Researcher: The target is the bacterial ribonuclease VapC: MAAIYLDSSAIVKLAVREPESDALRRYLRTRRPRVSSALARTEVMRALLHQGEPARKAGRRVLANLDLLRVDNRVLDLAGGLLPFELRTLDAIHLATAQRLGVDLGRLCTYDERMRDAAEALGLVVIAPC

The starting nanobody, numbered sequentially, is: EVQLVESGGGVVQPGGSLRLSCAASGFTISNYVLYWYRQAAGIERELIASINKNGRPYYVKSVKGRFTISRDNSENTMYLQMNSLRAEDTGLYYCATLDLNPGYEDAHMHWGQGTLVTVSS

Folding the sequences together gives this model.
Amino acid sequence: MAAIYLDSSAIVKLAVREPESDALRRYLRTRRPRVSSALARTEVMRALLHQGEPARKAGRRVLANLDLLRVDNRVLDLAGGLLPFELRTLDAIHLATAQRLGVDLGRLCTYDERMRDAAEALGLVVIAPC
Amino acid sequence: EVQLVESGGGVVQPGGSLRLSCAASGFTISNYVLYWYRQAAGIERELIASINKNGRPYYVKSVKGRFTISRDNSENTMYLQMNSLRAEDTGLYYCATLDLNPGYEDAHMHWGQGTLVTVSS
């Protein structure tokens, strides 16, 4: 079975209305499992801090639908060695986490151009429904 | 050791009901999204329902309105109530969850052994 991995840029679009949100919701409607990093708990909540409690509640509801893989020493070590060296630390943790799915990884969903470029260089299939 | 054990399958007539159980051991289900899959003869397993960490369900179109997924975190068990059963509901029913802490290996779905549901007149 093919899981879909979402980074925090994708998760935020499910919690608040942005231009791509409707297309993303349609794309995901029948797709499970939906996977991300435990890091997303922090990233999503921080992205929603300034928008008040209703947005934060929406973020928690979206996170409840996700399988969140732990950030363990293996993920951290893999992330520390990922190329290219311009790859930011949090993006590297997401990519290393997605790679932990092995053959079960279907597509990686991100709206961040740096994440997309790094993922494609690793041979991952990237999607950004719009 | 992580295990999922399904039970409650059987033979029923069209229009009948069954309640399936999925008992988990070796982990606590409270932080997991839980899934029911079905496999008919000659077909790949298909997702039919899931239930998120807060108890909110999802159903595919073919079972929505007839099936109810639920979880009881205190009993470490998930359920599938199946009503208005049809011949096309016949198959092996599996519960599943994603291994969120795979250690040295890749993350995999943990599967039960399946419980057989046969709907025949």

Modeller: All structures and outcomes here are computed predictions, with nothing measured in a lab.

Researcher: The binder's Leu98, in CDR3, rests against the target's Val35, Asp67 and Leu101. What does Leu98 to Trp do?

Modeller: Predicted affinity decreases sharply. Trp keeps those partners and adds the target's Ala3, Pro33 and Asp104, but binder Lys53 loses its backbone hydrogen bond with target Ala64. The bulky ring probably pushes other parts of the interface out of place.

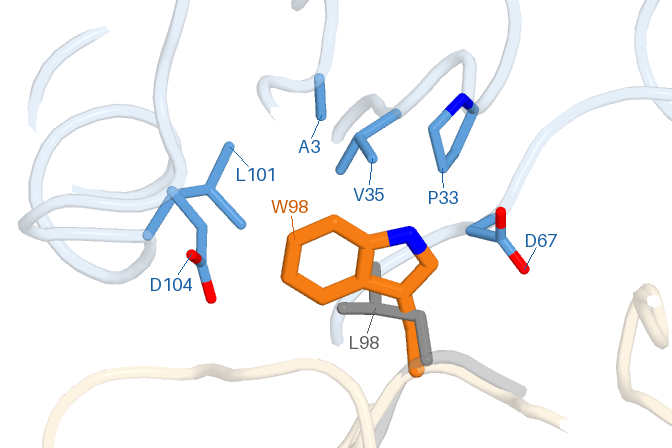
Leu98 to Trp is shown near Val35, Asp67 and Leu101, with the old side chain gray, the new one orange and target residues blue. Throughout, dashed lines are the polar contacts of just the one model drawn; some don't hold up in repeat predictions, and the text doesn't count them.

Researcher: What about Asn101 to Asp in CDR3, where Asn touches the target's Arg70?

Modeller: This candidate ranks better and becomes the current lead. Asp keeps the contact and adds a salt bridge to Arg70 with almost no change in shape. That attraction seems to outweigh repulsion from the target's nearby Asp72.

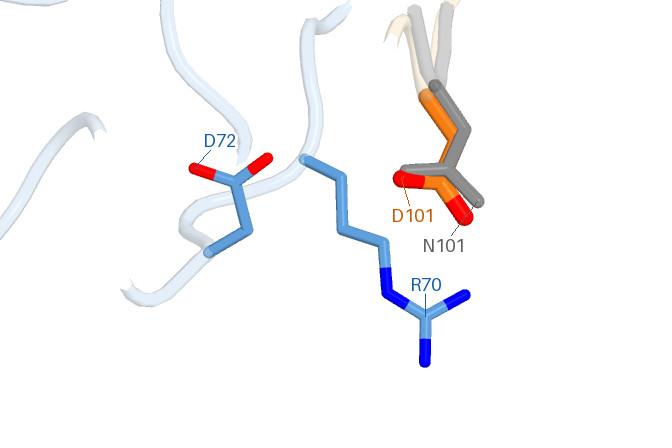
Asn101 to Asp is shown with target Arg70 and Asp72.

Researcher: In CDR2, Tyr58 lies against the target's Arg32. How does Tyr58 to His fare?

Modeller: Predicted binding is reduced. His still touches Arg32 and even hydrogen bonds to it, but its smaller ring may give the arginine less surface to lie on.

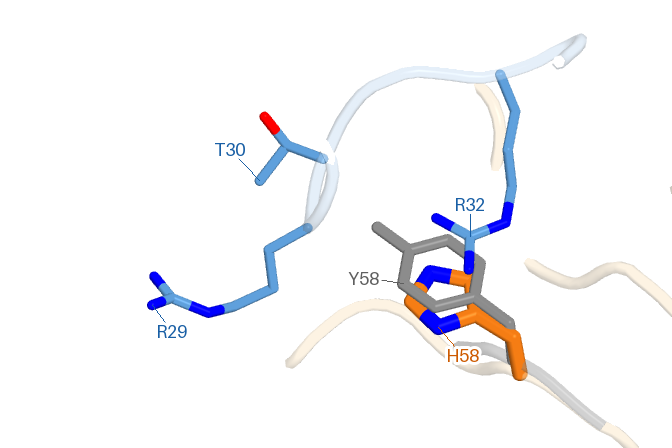
Tyr58 to His is shown with target Arg29, Thr30 and Arg32.

Researcher: Ala107 in CDR3 shares a backbone hydrogen bond with the target's Arg100. What happens with Ala107 to Glu?

Modeller: It ranks far worse than the current lead. No reliable binding arrangement emerges, so contacts cannot explain it. Possibly a long, charged side chain does not fit where the two backbones come so close.

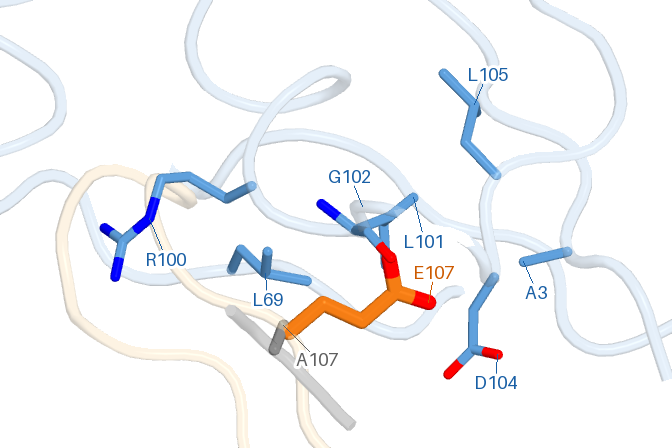
Ala107 to Glu is overlaid on the earlier pose, near target Leu69, Arg100 and Leu101.

Researcher: And Leu100 to Tyr? This CDR3 leucine touches the target's Asp67 and pairs backbones with its Arg70.

Modeller: The substitution is predicted to impair binding severely. The binder's placement becomes uncertain, so I can only suggest that the larger ring disturbs the backbone pairing.

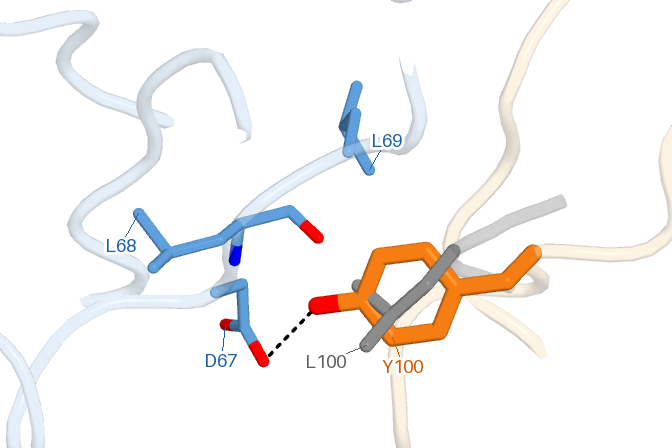
Leu100 to Tyr is shown with target Asp67, Leu68 and Leu69.

Researcher: Back at the binder tyrosine beside target Arg32, what does Tyr58 to Glu do?

Modeller: Predicted affinity decreases. Glu stays against Arg32 and forms salt bridges with it and target Arg34, while binder Ser50 gains a hydrogen bond to Arg32. Charged groups must shed water to pair, which may be why these bonds fail to replace the ring.

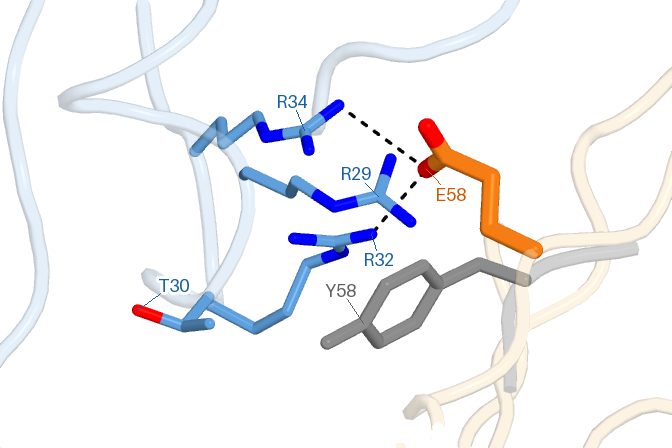
Tyr58 to Glu is shown with target Arg32 and Arg34.

Researcher: And Tyr58 to Asp, at that same contact with Arg32?

Modeller: That candidate ranks far worse. Asp forms a salt bridge with the target's Arg32 but loses the close packing. Being shorter than Glu, it probably preserves even less of the tyrosine's contact surface.

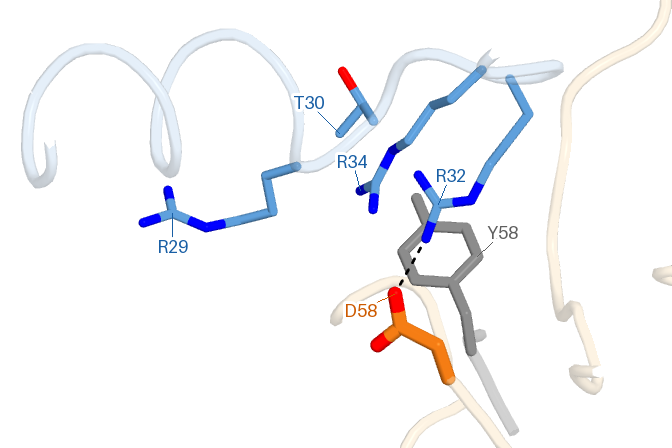
Tyr58 to Asp is shown with target Arg32 and Arg34.

Researcher: Asn52 in CDR2 touches the target's Ala64 and Asn65, hydrogen bonding to the latter. What comes of Asn52 to Asp?

Modeller: Predicted affinity increases, so the current lead now carries Asp52 and Asp101. Asp keeps the same contacts. Elsewhere, binder Val33, Tyr58 and Met109 pick up target Leu66, Thr30 and Met1 respectively, while binder Asp106 eases off target Arg100. The local contacts do not explain the gain, though a negative charge may suit this arginine-rich surface.

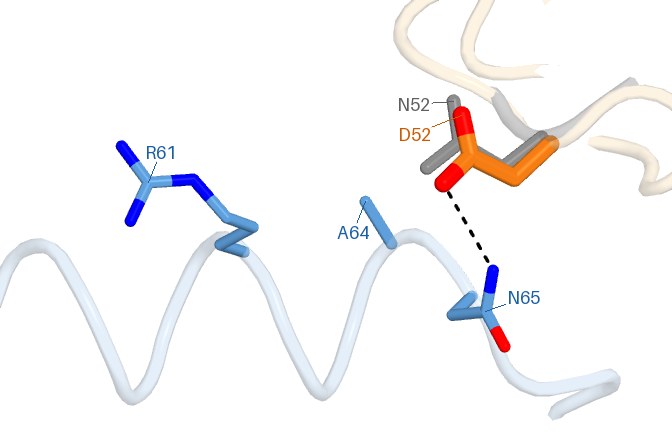
Asn52 to Asp is shown with target Arg61, Ala64 and Asn65.

Researcher: Ser50, also in CDR2, only grazes the target's Arg32. How does Ser50 to Tyr compare?

Modeller: It ranks worse than the current lead. Tyr settles against Arg32, but binder Asp52 loses its contact and hydrogen bond with target Asn65, which binder Tyr58 takes over. The added bulk appears to rearrange its neighbours unfavorably.

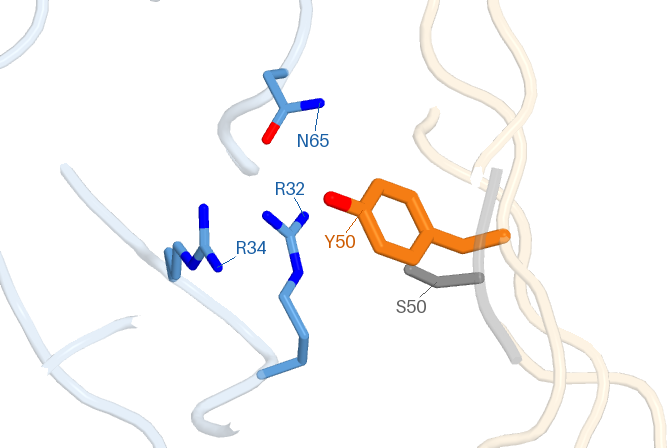
Ser50 to Tyr is shown with target Arg32, Arg34 and Asn65.

Researcher: What about Met109 to Phe, where the CDR3 methionine meets the target's Met1?

Modeller: This is predicted to impair binding. Phe keeps Met1 and also reaches the target's Pro33 and Asp104, so the contacts give no clear reason. A flexible side chain may fit here more comfortably than a rigid ring.

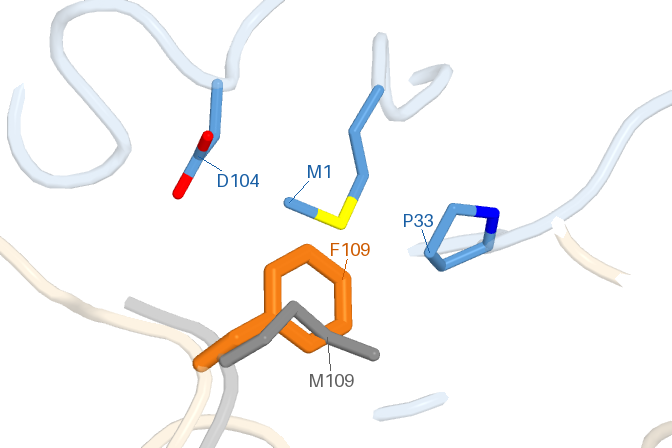
Met109 to Phe is shown with target Met1, Pro33 and Asp104.

Researcher: Tyr35 in CDR1 sits against the target's Pro33 and Asp67 and hydrogen bonds to Asp67. What does Tyr35 to Pro do?

Modeller: Predicted binding is greatly reduced. Pro makes no lasting contact with the target, binder Val33 leaves Asp67, and binder Asp52 loses its hydrogen bond to target Asn65. Losing the tyrosine's interactions is probably costly, and proline may also distort the strand.

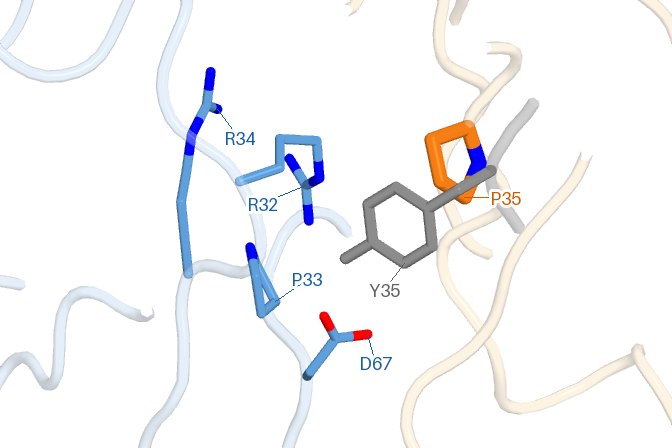
Tyr35 to Pro is shown with target Pro33 and Asp67.

Researcher: In the current lead, Tyr58 touches the target's Thr30 and Arg32. How about Tyr58 to Arg?

Modeller: Predicted affinity decreases. Arg gives up both partners and only brushes target Asn65, which loses its hydrogen bond with binder Asp52. A positive side chain is likely a poor replacement for the ring among the target's arginines.

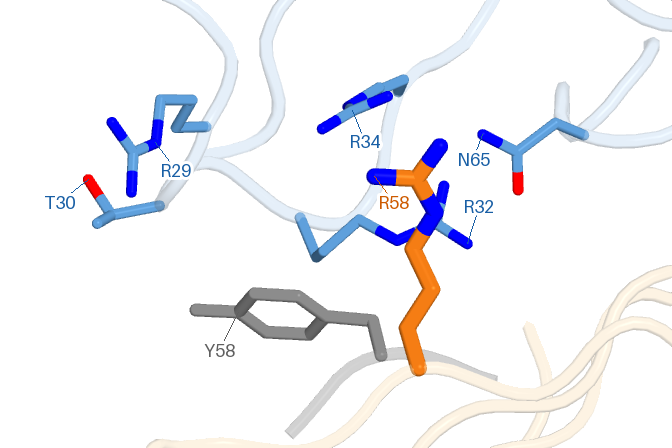
Tyr58 to Arg is shown with target Thr30, Arg32 and Asn65.

Researcher: What happens with Leu98 to Pro, at the CDR3 contact with the target's Val35, Asp67 and Leu101?

Modeller: The candidate ranks far worse, and no dependable complex is predicted. Proline may both underfill this largely hydrophobic patch and constrain the backbone. Together with the Trp result, this suggests that leucine's size and shape matter.

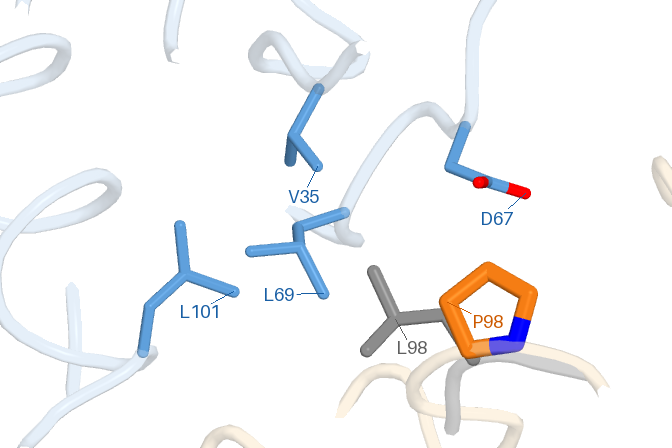
Leu98 to Pro is overlaid on the earlier pose, near target Val35, Asp67, Leu69 and Leu101.

Researcher: And Tyr35 to Phe? That CDR1 tyrosine touches target Pro33 and hydrogen bonds to target Asp67.

Modeller: Predicted affinity decreases steeply, leaving the complex too uncertain to read contacts from. Since Phe lacks only the hydroxyl, the hydrogen bond to Asp67 is probably an important anchor that the ring alone cannot replace.

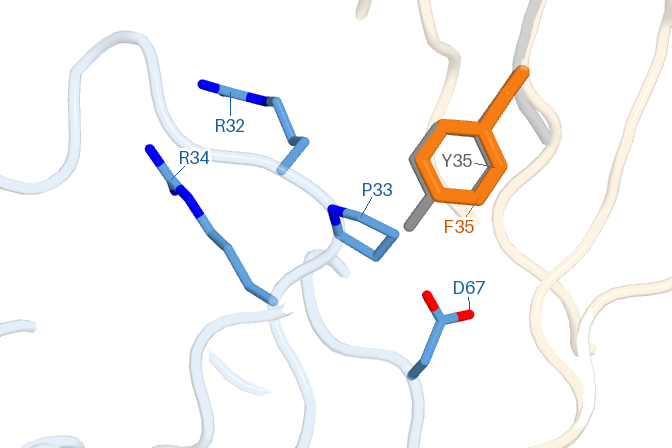
Tyr35 to Phe is overlaid on the earlier pose, near target Pro33 and Asp67.

Researcher: How does Tyr58 to Leu fare, at the CDR2 contact with target Thr30 and Arg32?

Modeller: It is predicted to impair binding strongly. Leu finds no stable partner and the binder shifts, losing the contacts of its Val33 with target Leu66 and its Met109 with target Met1. Hydrophobicity alone seems insufficient, and all the substitutions here point to a preference for tyrosine's long, flat side chain.

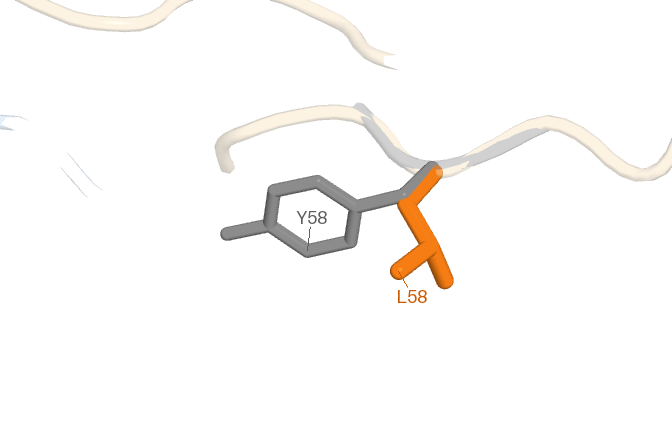
Tyr58 to Leu is shown with the old binder overlaid on the new pose and no target residue close enough to draw.

Researcher: Asp106 in CDR3 just skims the target's Gln99, Arg100 and Gly102. What about Asp106 to Tyr?

Modeller: Predicted binding is essentially unchanged, so the current lead stays. Tyr rests on Arg100 and Gly102, and binder Tyr104 gains a backbone hydrogen bond to Arg100, but binder Leu98 loses touch with target Leu101. The gains and the loss may cancel.

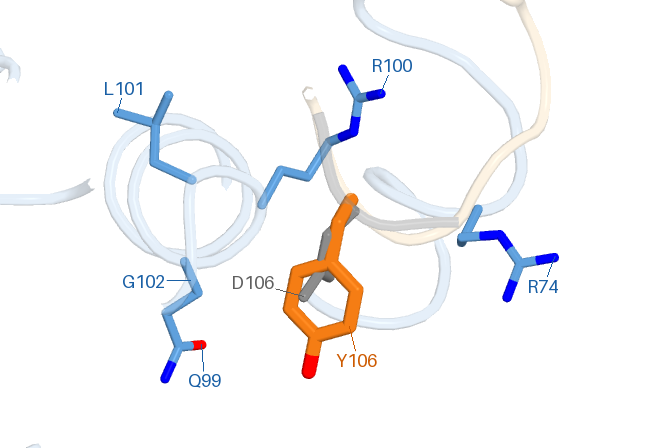
Asp106 to Tyr is shown with target Gln99, Arg100 and Gly102.

Researcher: Which design is best overall?

Modeller: The one combining Asn52 to Asp and Asn101 to Asp ranks far better than the start, and its interface is predicted with confidence: EVQLVESGGGVVQPGGSLRLSCAASGFTISNYVLYWYRQAAGIERELIASIDKNGRPYYVKSVKGRFTISRDNSENTMYLQMNSLRAEDTGLYYCATLDLDPGYEDAHMHWGQGTLVTVSS

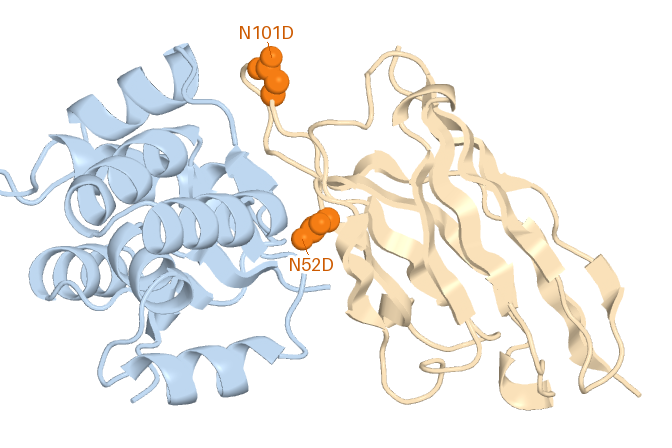
The final complex is shown with the target pale blue, the binder pale orange and the substituted side chains, Asp52 and Asp101, as orange spheres.

Researcher: So what does this target want from a binder?

Modeller: The predictions favor adding negative charge where the shape can stay the same: Asp101 beside the target's Arg70, and Asp52 against its Ala64 and Asn65. They favor keeping Tyr35 with its hydroxyl on target Asp67, Tyr58 with its ring along target Thr30 and Arg32, and Leu98 against target Val35 and Leu101.

Backbone hydrogen bonds also appear to carry the interface, joining binder Lys53, Leu100 and Ala107 to target Ala64, Arg70 and Arg100 respectively. In the binder, Leu is preferred over Tyr at 100, small Ala over Glu at 107, and flexible Met over Phe at 109, while 106 accepts either Asp or Tyr.

The predictions argue against bulky aromatics at binder positions 50 and 98, proline at 35 or 98, and trading Tyr58 for a charged or smaller side chain. Extra contacts, even salt bridges, seem to help only when the existing fit survives.